# Substitutions in an antibody Fv modelled against YdeE

Target, the putative transcriptional regulator YdeE from Paenibacillaceae: MSSQSEVIKQAIPISRQELPELLFIGMIVNVTFKHGDFSRIGEVKEAFLRRRAEIQNVIDPDCFYAPWYSCEVMFTYFYCMQVSSLEHVPEGMMGFSVPAHMYLKVEYDGVSPWEPDPYGELQRYRDEHGLKEDPRGMVIEKYAFANEGREGRITIDIFAPIE

Starting Fv: VH: EVQLVQSGAEVKKPGASVKVSCKASGYTFTEYRTHWVRQAPGQGLEWIGGIYLHDGKPIYRRKFQGRVTMTADTSTSTVYMELSSLRSEDTAVYYCARIEYNAFAYWGQGTLVTVSS VL: DVQVTQSPSSLSASVGDRVTITCRSSQSVTFRTIFSFLSWYLHKPGKAPQLLIYETSNRASGVPDRFSGSGSGTDFTLTISSLQPEDFATYYCMQDLFAPRTFGQGTKVEIK

Folding the sequences together gives this model.
């Protein structure tokens, strides 16, 4: 069973996971839908990758995190390291906390563009299990630095807050 | 009403430089990136770069890096694009443009730059 | 850079025909399944390009209902449901998510 050598489309594993309060230090990008320029997200990512070594007290040094939130007007996205302290926030960065919360976790490791779409799979799972996304929470994406720059592949963990 | 009005046509020799202006009106000029796009005869549209005044940093497509300079004059709400070391393949219509909903919703009328010996 | 490829490069059609143009990007331009950053433009010689569709499927102000867009990820379509005489032009898609912004090579729609 686990020794299959060919890529077989399977349901993406989804689980419930409670996370404690998380502390982040990183860079923020805010883009309004009508007047903003979404290409700024990539510019901020590049700045974060250049400056991440300035961030102290890092808990998970092989990974970076991208919490995000949107409303009808705008999209807010972060590129952050998880830290044990907000004591030293580099100039031009932001330190903040995300309260403890219950999440659905999906792990995706596959082709880019997604196949299947992990956000679509999260929605299908919520529908099947009578769960609702919590609009007061943030979606948290987790990436490994080792996986950056690979063409045609994405490896990501997604934590979607639930009520 | 958003308007982008460009300077007139230019004829240049190879090796010269050209500076095209784009005067903006009807919006807060400094809050948006101004982009430049060109079309050579018989060719498609090609993005050149853009400038956002808040960070003062233009972004250029790599093939133009080193030959293009974008600047702005906030007192006249005008963006300039200067292309140096002109070649015959730089003959094109040059457009300035501004985004809305992340797409080029507003365009200047275009400026024909002809490079001939 | 993200490559954007249009198909077909040209086509001949009559007034009243249904026309379909496709656009494929080398990377997904759909952000988080919600935001697909692909736009479509109409361009006639001697005129500035005109925005037709933004964010995959939204018609720009003043664009007739016969123009529609669809797609996600890497595959996008512009459809003209009933071609009109003013629709003979070159059409471009552009991906709006990554710098540098990149256009497709264009699709020329000609009178048959």
């Amino acid at each position: 069973m686990s020794s299959q050598s060919e890529v077989i489309k399977q349901a993406i594993p989804i689980s419930r996971q409670e996370l404690p309060e998380l502390l982040f230090i990183g860079m923020i990008v805010n883009v309004t839908f009508k007047h903003g320029d979404f290409s700024r997200i990539g510019e901020v990512k590049e700045a974060f990758l250049r400056r991440r070594a300035e961030i102290q007290n890092v808990i998970d040094p092989d990974c970076f995190y991208a919490p995000w939130y949107s409303c009808e007007v705008m999209f807010t996205y972060f590129y952050c390291m998880q830290v044990s302290s907000l004591e030293h926030v580099p100039e031009g960065m932001m330190g903040f906390s995300v309260p403890a919360h219950m999440y659905l976790k999906v792990e995706y490791d596959g082709v880019s563009p997604w196949e299947p779409d992990p956000y679509g799979e999260l929605q299908r799972y919520r529908d099947e299990h009578g769960l609702k996304e919590d609009p007061r929470g943030m979606v948290i994406e987790k990436y490994a630095f080792a996986n950056e720059g690979r063409e045609g592949r994405i490896t990501i963990d997604i934590f979607a807050p639930i009520e | 009403e958003v308007q982008l009005v460009q300077s007139g046509a230019e004829v240049k020799k190879p090796g010269a430089s050209v500076k095209v202006s784009c005067k903006a009106s009807g919006y807060t000029f400094t809050e948006y990136r101004t982009h430049w796009v060109r079309q050579a005869p018989g060719q498609g549209l090609e993005w050149i770069g853009g400038i956002y005044l808040h960070d003062g940093k233009p972004i250029y497509r790599r093939k133009f890096q080193g030959r293009v300079t974008m600047t702005a004059d906030t007192s006249t709400s005008t963006v300039y694009m200067e292309l140096s070391s002109l070649r015959s393949e730089d003959t094109a219509v040059y457009y300035c443009a501004r985004i809305e909903y992340n797409a080029f919703a507003y365009w200047g009328q275009g400026t024909l730059v002809t490079v001939s010996s | 850079d993200v490559q954007v490829t249009q198909s077909p490069s040209s086509l001949s059609a009559s007034v009243g025909d249904r026309v379909t143009i496709t656009c494929r990007s080398s990377q997904s331009v759909t952000f988080r399944t919600i935001f697909s950053f692909l736009s479509w433009y109409l361009h006639k010689p001697g005129k500035a390009p005109q925005l037709l569709i933004y964010e995959t499927s939204n018609r720009a102000s003043g664009v007739p209902d016969r123009f529609s867009g669809s797609g996600s990820g890497t595959d996008f379509t512009l459809t003209i449901s009933s071609l009109q005489p003013e629709d003979f032009a070159t059409y471009y898609c552009m991906q709006d998510l990554f710098a540098p912004r990149t256009f497709g090579q264009g699709t020329k729609v000609e009178i048959k």

Residues are numbered sequentially along each chain; antibody residues carry VH or VL, and all others belong to the target. VH mainly met the loop from Phe33 to Asp37 and the adjoining helix bearing Phe38 and Glu43. VL shared that region and extended to aromatic strand residues, including Trp68, Phe75 and Tyr77, and to Asp117 and Tyr119.

All structures and outcomes came from computation, and no affinity was measured. Each trial modified the best design so far, called the template, and was compared with it.

## Trial 1: VL threonine 33 to arginine

VL Thr33, in CDR-L1, lay against Asp117 and Tyr119. With arginine there, predicted affinity was essentially unchanged, and the template stayed. The longer side chain added a salt bridge to Asp117 and reached Gly120, while VL Thr74 left Pro113. The cost of desolvating and ordering arginine may have offset its gains.

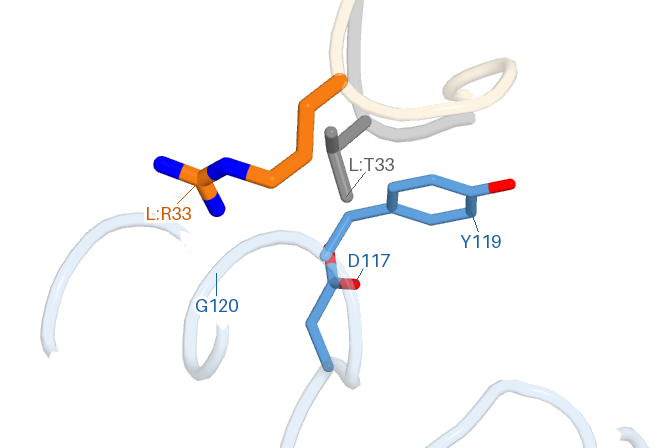
VL threonine 33 to arginine, with the old side chain gray, the new one orange, and target Asp117, Tyr119 and Gly120 blue. Dashes in these pictures mark polar contacts in a single prediction; a bond that most other predictions lack is treated as absent in the text.

## Trial 2: VL phenylalanine 37 to tryptophan

In CDR-L1, VL Phe37 rested on Phe38 of the target helix. Predicted affinity fell with tryptophan, which was discarded. The variant could not be placed reliably, so its contacts were unknown; the larger ring may not have fitted.

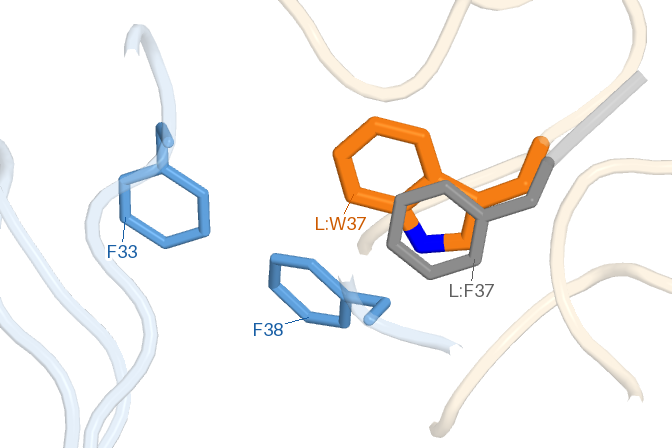
VL phenylalanine 37 to tryptophan, beside target Phe33 and Phe38.

## Trial 3: VH isoleucine 99 to leucine

VH Ile99, in CDR-H3, touched Asp37. The leucine variant was predicted to bind about as tightly and was not adopted. Leucine kept the contact, as might be expected of an isomer, while VH Arg33 came near the similarly charged Arg40.

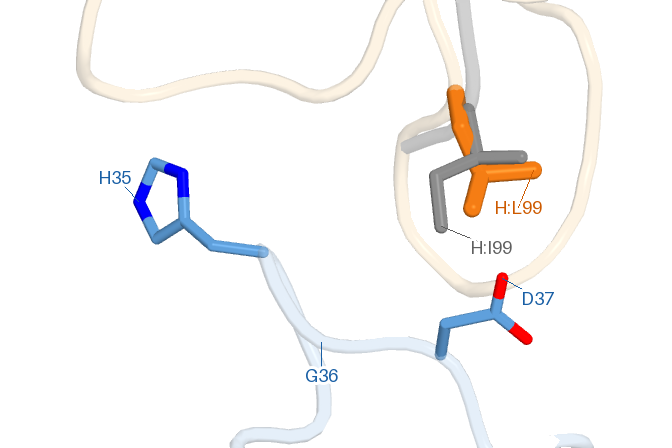
VH isoleucine 99 to leucine, with target His35, Gly36 and Asp37.

## Trial 4: VH tyrosine 101 to valine

VH Tyr101, in CDR-H3, lay along Phe33 and Lys34 and shared a backbone hydrogen bond with Lys34. Valine decreased predicted affinity and was dropped. No dependable binding mode emerged. A short, branched side chain probably could not cover the loop as the ring had.

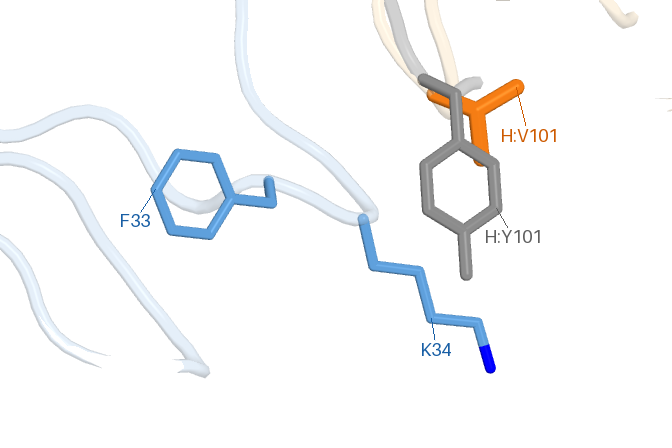
VH tyrosine 101 to valine, near target Phe33 and Lys34.

## Trial 5: VL arginine 101 to lysine

From CDR-L3, VL Arg101 formed a salt bridge with Asp37. The lysine variant was predicted to bind more weakly, so the template was retained. Its placement was uncertain, suggesting that positive charge alone could not replace arginine's broad guanidinium group in this loop.

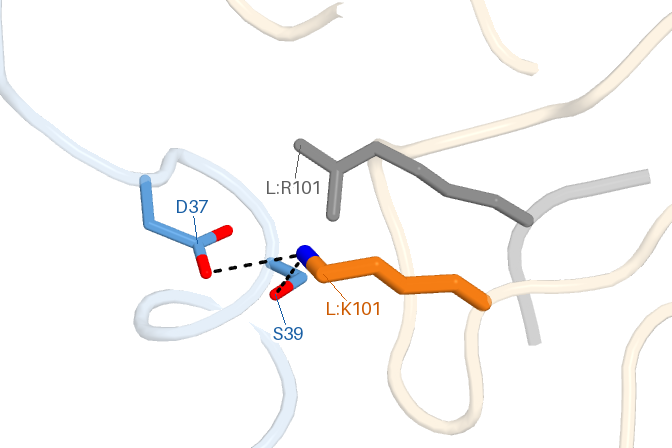
VL arginine 101 to lysine, with target Asp37 and Ser39.

## Trial 6: VL alanine 99 to glycine and VL arginine 101 to lysine

Within CDR-L3, VL Ala99 only grazed Ser39, and VL Arg101 paired with Asp37. Predicted affinity rose sharply when both were replaced, and this variant became the template.

VL Lys101 kept the salt bridge, and both it and the backbone of VL Gly99 hydrogen-bonded to Ser39. VH Arg33 exchanged its salt bridges to Asp37 and Glu43 for packing against Gly36 and Asp37, close to Arg40, and VH Tyr32 lost its hydrogen bond to His35. Since lysine alone had been unfavorable, glycine made the difference in its presence, perhaps by letting the loop settle nearer Ser39. Glycine was not tested alone.

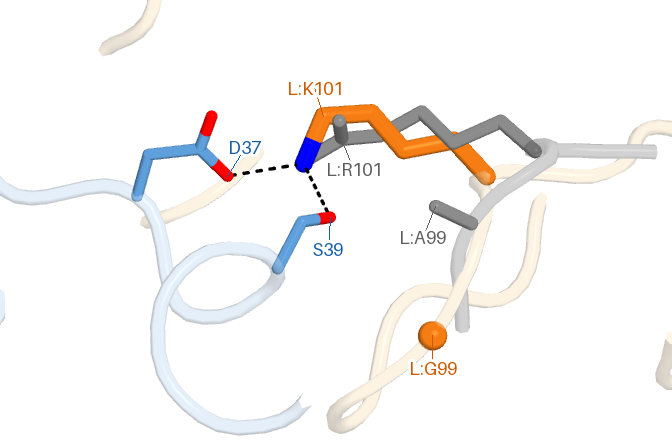
VL alanine 99 to glycine and VL arginine 101 to lysine, with target Asp37 and Ser39.

## Trial 7: VL phenylalanine 98 to valine

VL Phe98, in CDR-L3, sat among Phe38, Ile41, Phe75 and Tyr77, with a backbone hydrogen bond to Gly42. Valine brought a large decrease in predicted affinity and was rejected. The complex could no longer be modelled with confidence, plausibly because valine left this hydrophobic pocket underfilled.

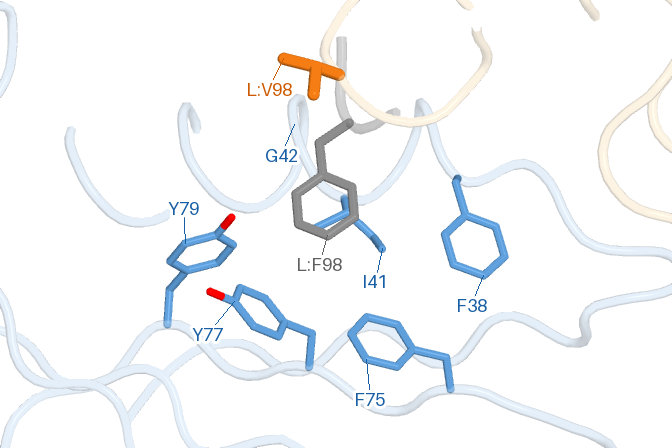
VL phenylalanine 98 to valine, laid onto the template's pose, with target Phe38, Ile41, Phe75 and Tyr77.

## Trial 8: VH arginine 33 to leucine and VH tyrosine 101 to isoleucine

VH Arg33, in CDR-H1, contacted Gly36 and Asp37 near Arg40, while VH Tyr101 covered Phe33 and Lys34. Predicted affinity fell steeply with the two aliphatic replacements, and neither was kept. No reliable pose remained. The loss of the charge, the ring or both could have been responsible.

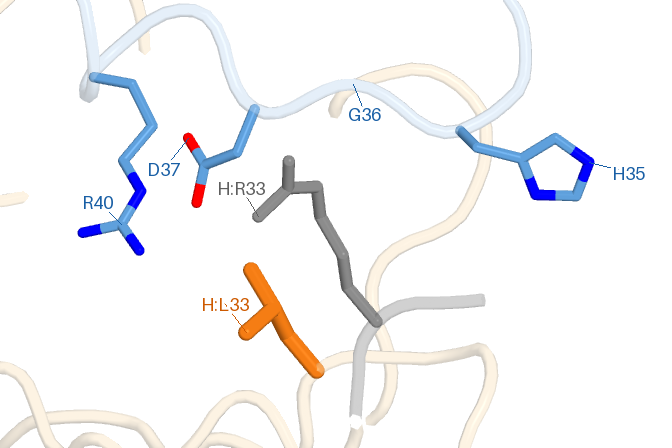
VH arginine 33 to leucine, with target His35, Gly36, Asp37 and Arg40.

## Trial 9: VL aspartate 96 to serine

VL Asp96, in CDR-L3, hydrogen-bonded to Ser39 and lay near Asp37. The serine variant was predicted to bind more tightly and was carried forward. VL Ser96 made only glancing contact with either residue, and the pose shifted. VH Tyr32 regained its bond to His35, VH Arg33 recovered its Asp37 salt bridge and moved its packing to Arg40, and VL Phe31 left Trp68. Relief of repulsion between the two carboxylates probably outweighed the lost hydrogen bond.

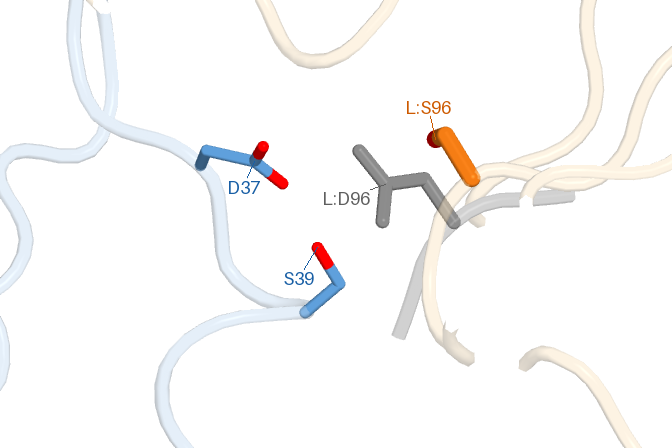
VL aspartate 96 to serine, beside target Asp37 and Ser39.

## Trial 10: VH isoleucine 99 to leucine

VH Ile99 still touched Asp37 when leucine was tried in the updated template. This time predicted affinity decreased, and isoleucine stayed. Leucine held the contact, but VH Arg33 lost its Asp37 salt bridge and Arg40 packing. Hydrogen bonds to His35 came from VH Glu31 and VH Arg33 instead of VH Tyr32, and VL Arg32 met Trp68. Leucine's effect apparently depended on its surroundings, and here its shape may have disturbed CDR-H1.

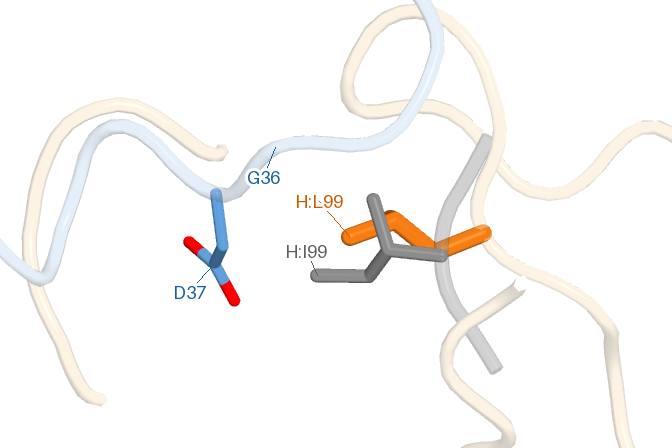
VH isoleucine 99 to leucine, near target Gly36 and Asp37.

## Trial 11: VH lysine 57 to aspartate

VH Lys57, in CDR-H2, had no consistent partner on the target. Reversing its charge left predicted affinity about level, and the template stood. Aspartate also lacked a partner, which probably explained the indifference, although VH Arg33 stopped packing against Arg40.

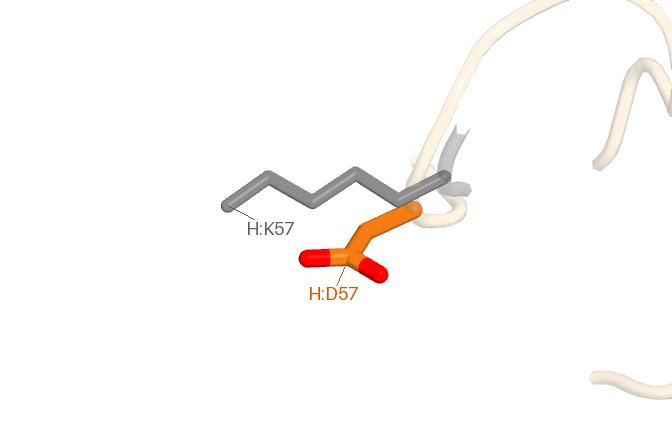
VH lysine 57 to aspartate, with no target residue close enough to draw.

## Trial 12: VH tyrosine 52 to tryptophan

In CDR-H2, VH Tyr52 leaned on Arg40. Tryptophan made little difference to predicted affinity and was not retained. It met Arg40 too, while VH Arg33 drew away from that residue. Either ring seemed to offer the target's arginine an adequate surface.

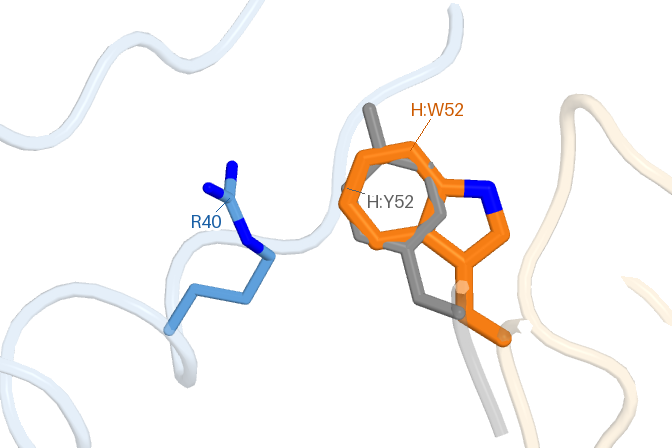
VH tyrosine 52 to tryptophan, beside target Arg40.

## Trial 13: VH asparagine 102 to threonine

VH Asn102, in CDR-H3, packed against Phe38 and hydrogen-bonded to its backbone. The threonine variant was predicted to bind far more weakly and was set aside. Threonine lost both interactions and merely brushed Phe33, although VL Ile34 gained contact with Trp68. Its hydroxyl probably lacked the amide's reach.

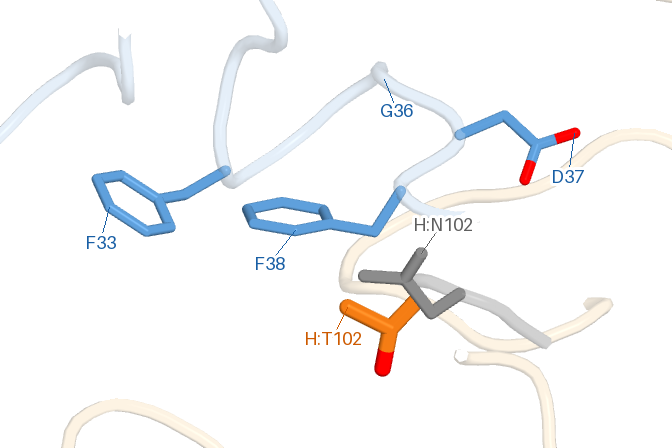
VH asparagine 102 to threonine, with target Phe33, Gly36, Asp37 and Phe38.

## Trial 14: VL serine 96 to leucine

VL Ser96 lightly touched Asp37 and Ser39. With leucine, predicted affinity fell sharply, so serine remained. The variant had no trustworthy pose. Because leucine is also uncharged, this position appeared to need small size or polarity as well as the absence of an acid.

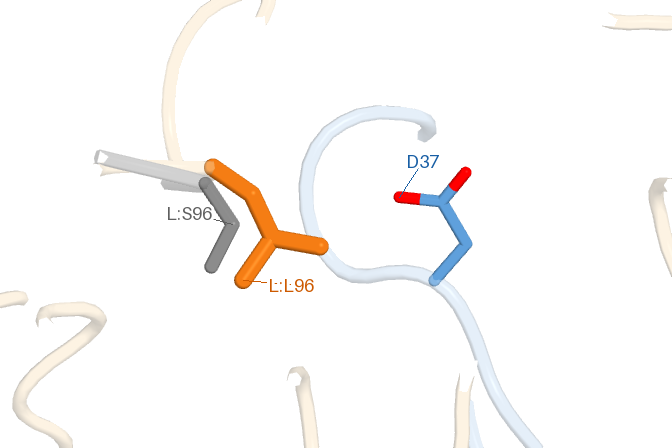
VL serine 96 to leucine, near target Asp37.

## Trial 15: VH arginine 33 to aspartate and VL threonine 33 to asparagine

VH Arg33 formed salt bridges with Asp37 and Glu43 and lay against Arg40; VL Thr33 scarcely reached Asp117. Together, the substitutions greatly decreased predicted affinity and were discarded. VH Asp33 lost both bridges and only skimmed His35, whose hydrogen bond passed from VH Tyr32 to VH Glu31. VL Asn33 gained packing and a hydrogen bond with Asp117. The lost bridges were the likelier cause, though neither substitution was isolated.

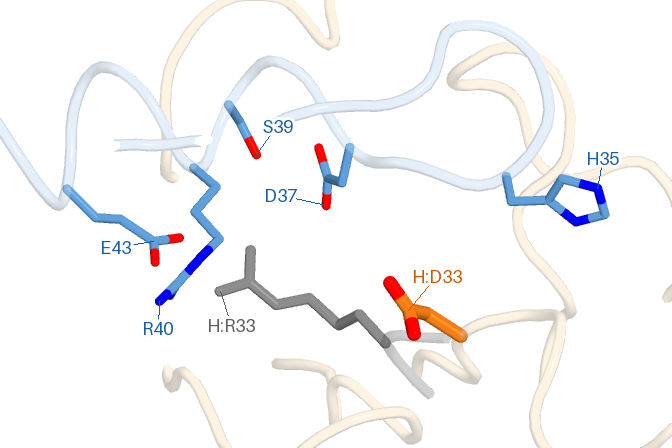
VH arginine 33 to aspartate, with target His35, Asp37, Arg40 and Glu43.

## Trial 16: VL phenylalanine 35 to isoleucine

VL Phe35, in CDR-L1, rested against Phe33. Predicted affinity increased with isoleucine, which entered the template. The Phe33 contact persisted, VH Asn102 added a hydrogen bond to the Gly36 backbone, and VL Arg32 packed against Trp68. The smaller hydrophobic side chain may have let nearby loops sit closer.

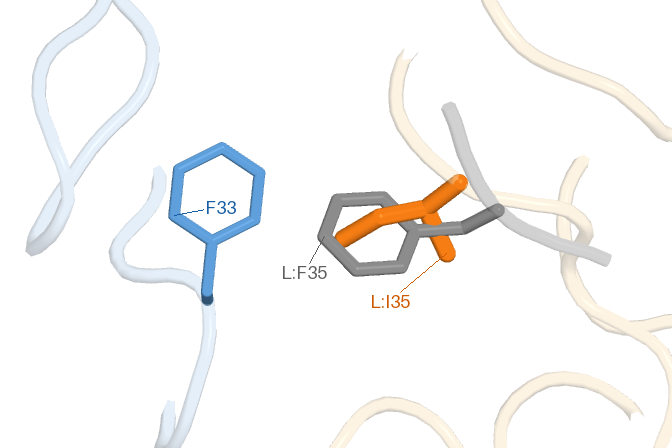
VL phenylalanine 35 to isoleucine, beside target Phe33.

## Trial 17: VH glutamate 31 to aspartate and VH arginine 33 to aspartate

In CDR-H1, VH Glu31 made no lasting contact, whereas VH Arg33 bridged Asp37 and Glu43. The double variant was predicted to bind much more weakly and was not kept. Both salt bridges disappeared, along with hydrogen bonds from VH Tyr32 to target His35 and from VH His35 to Asp37. New bonds joined the VH Asp31 backbone to target His35 and VH Tyr52 to Asp37. As in trial 15, the charge reversal was the probable but unproven cause.

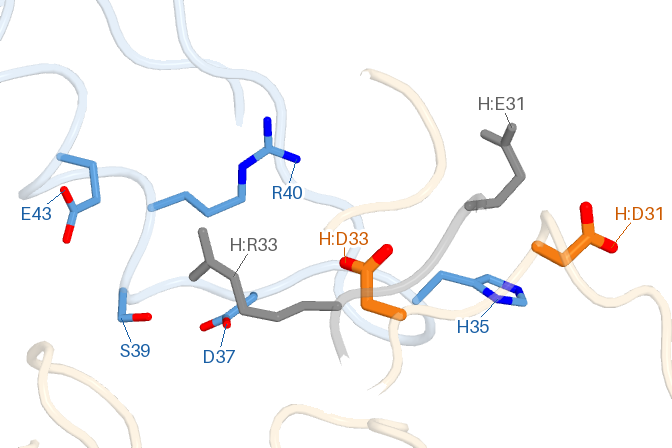
VH glutamate 31 to aspartate and VH arginine 33 to aspartate, with target His35, Asp37, Arg40 and Glu43.

## The design with VL Ile35, Ser96, Gly99 and Lys101

The best design came from trial 16. It combined VL phenylalanine 35 to isoleucine, VL aspartate 96 to serine, VL alanine 99 to glycine and VL arginine 101 to lysine, and was predicted to bind far more tightly than the starting Fv, with a confidently modelled interface.

Final Fv: VH: EVQLVQSGAEVKKPGASVKVSCKASGYTFTEYRTHWVRQAPGQGLEWIGGIYLHDGKPIYRRKFQGRVTMTADTSTSTVYMELSSLRSEDTAVYYCARIEYNAFAYWGQGTLVTVSS VL: DVQVTQSPSSLSASVGDRVTITCRSSQSVTFRTIISFLSWYLHKPGKAPQLLIYETSNRASGVPDRFSGSGSGTDFTLTISSLQPEDFATYYCMQSLFGPKTFGQGTKVEIK

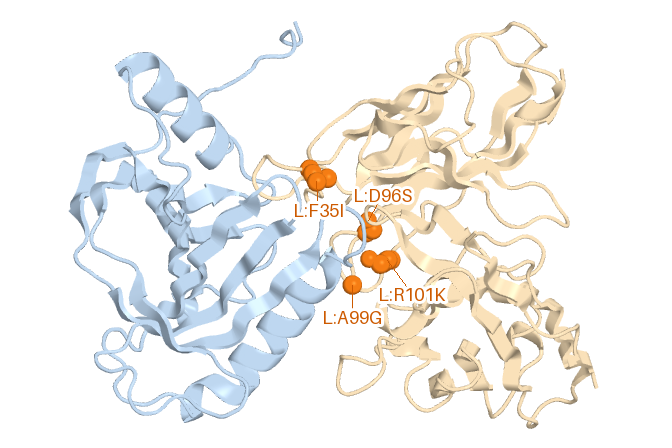
The final complex, with the target pale blue, the Fv pale orange and the substituted side chains as orange spheres.

The predictions favored positive charge around Asp37, supplied by VH Arg33 and VL Lys101, with a small, neutral residue at VL 96. Lysine at VL 101 was favored only alongside VL Gly99, where both bonded to Ser39. The interface also appeared to rely on VH Tyr101 along Phe33 and Lys34, the VH Asn102 amide against the target backbone, VL Phe37 on Phe38, and VL Phe98 in the hydrophobic pocket. At VL 35, compact isoleucine was preferred to phenylalanine.

The predictions disfavored acids near Asp37, extra bulk at VL 37 or VL 96, and short, branched replacements at VH 101, VH 102 or VL 98. An added salt bridge to Asp117 and a larger ring against Arg40 brought no predicted gain.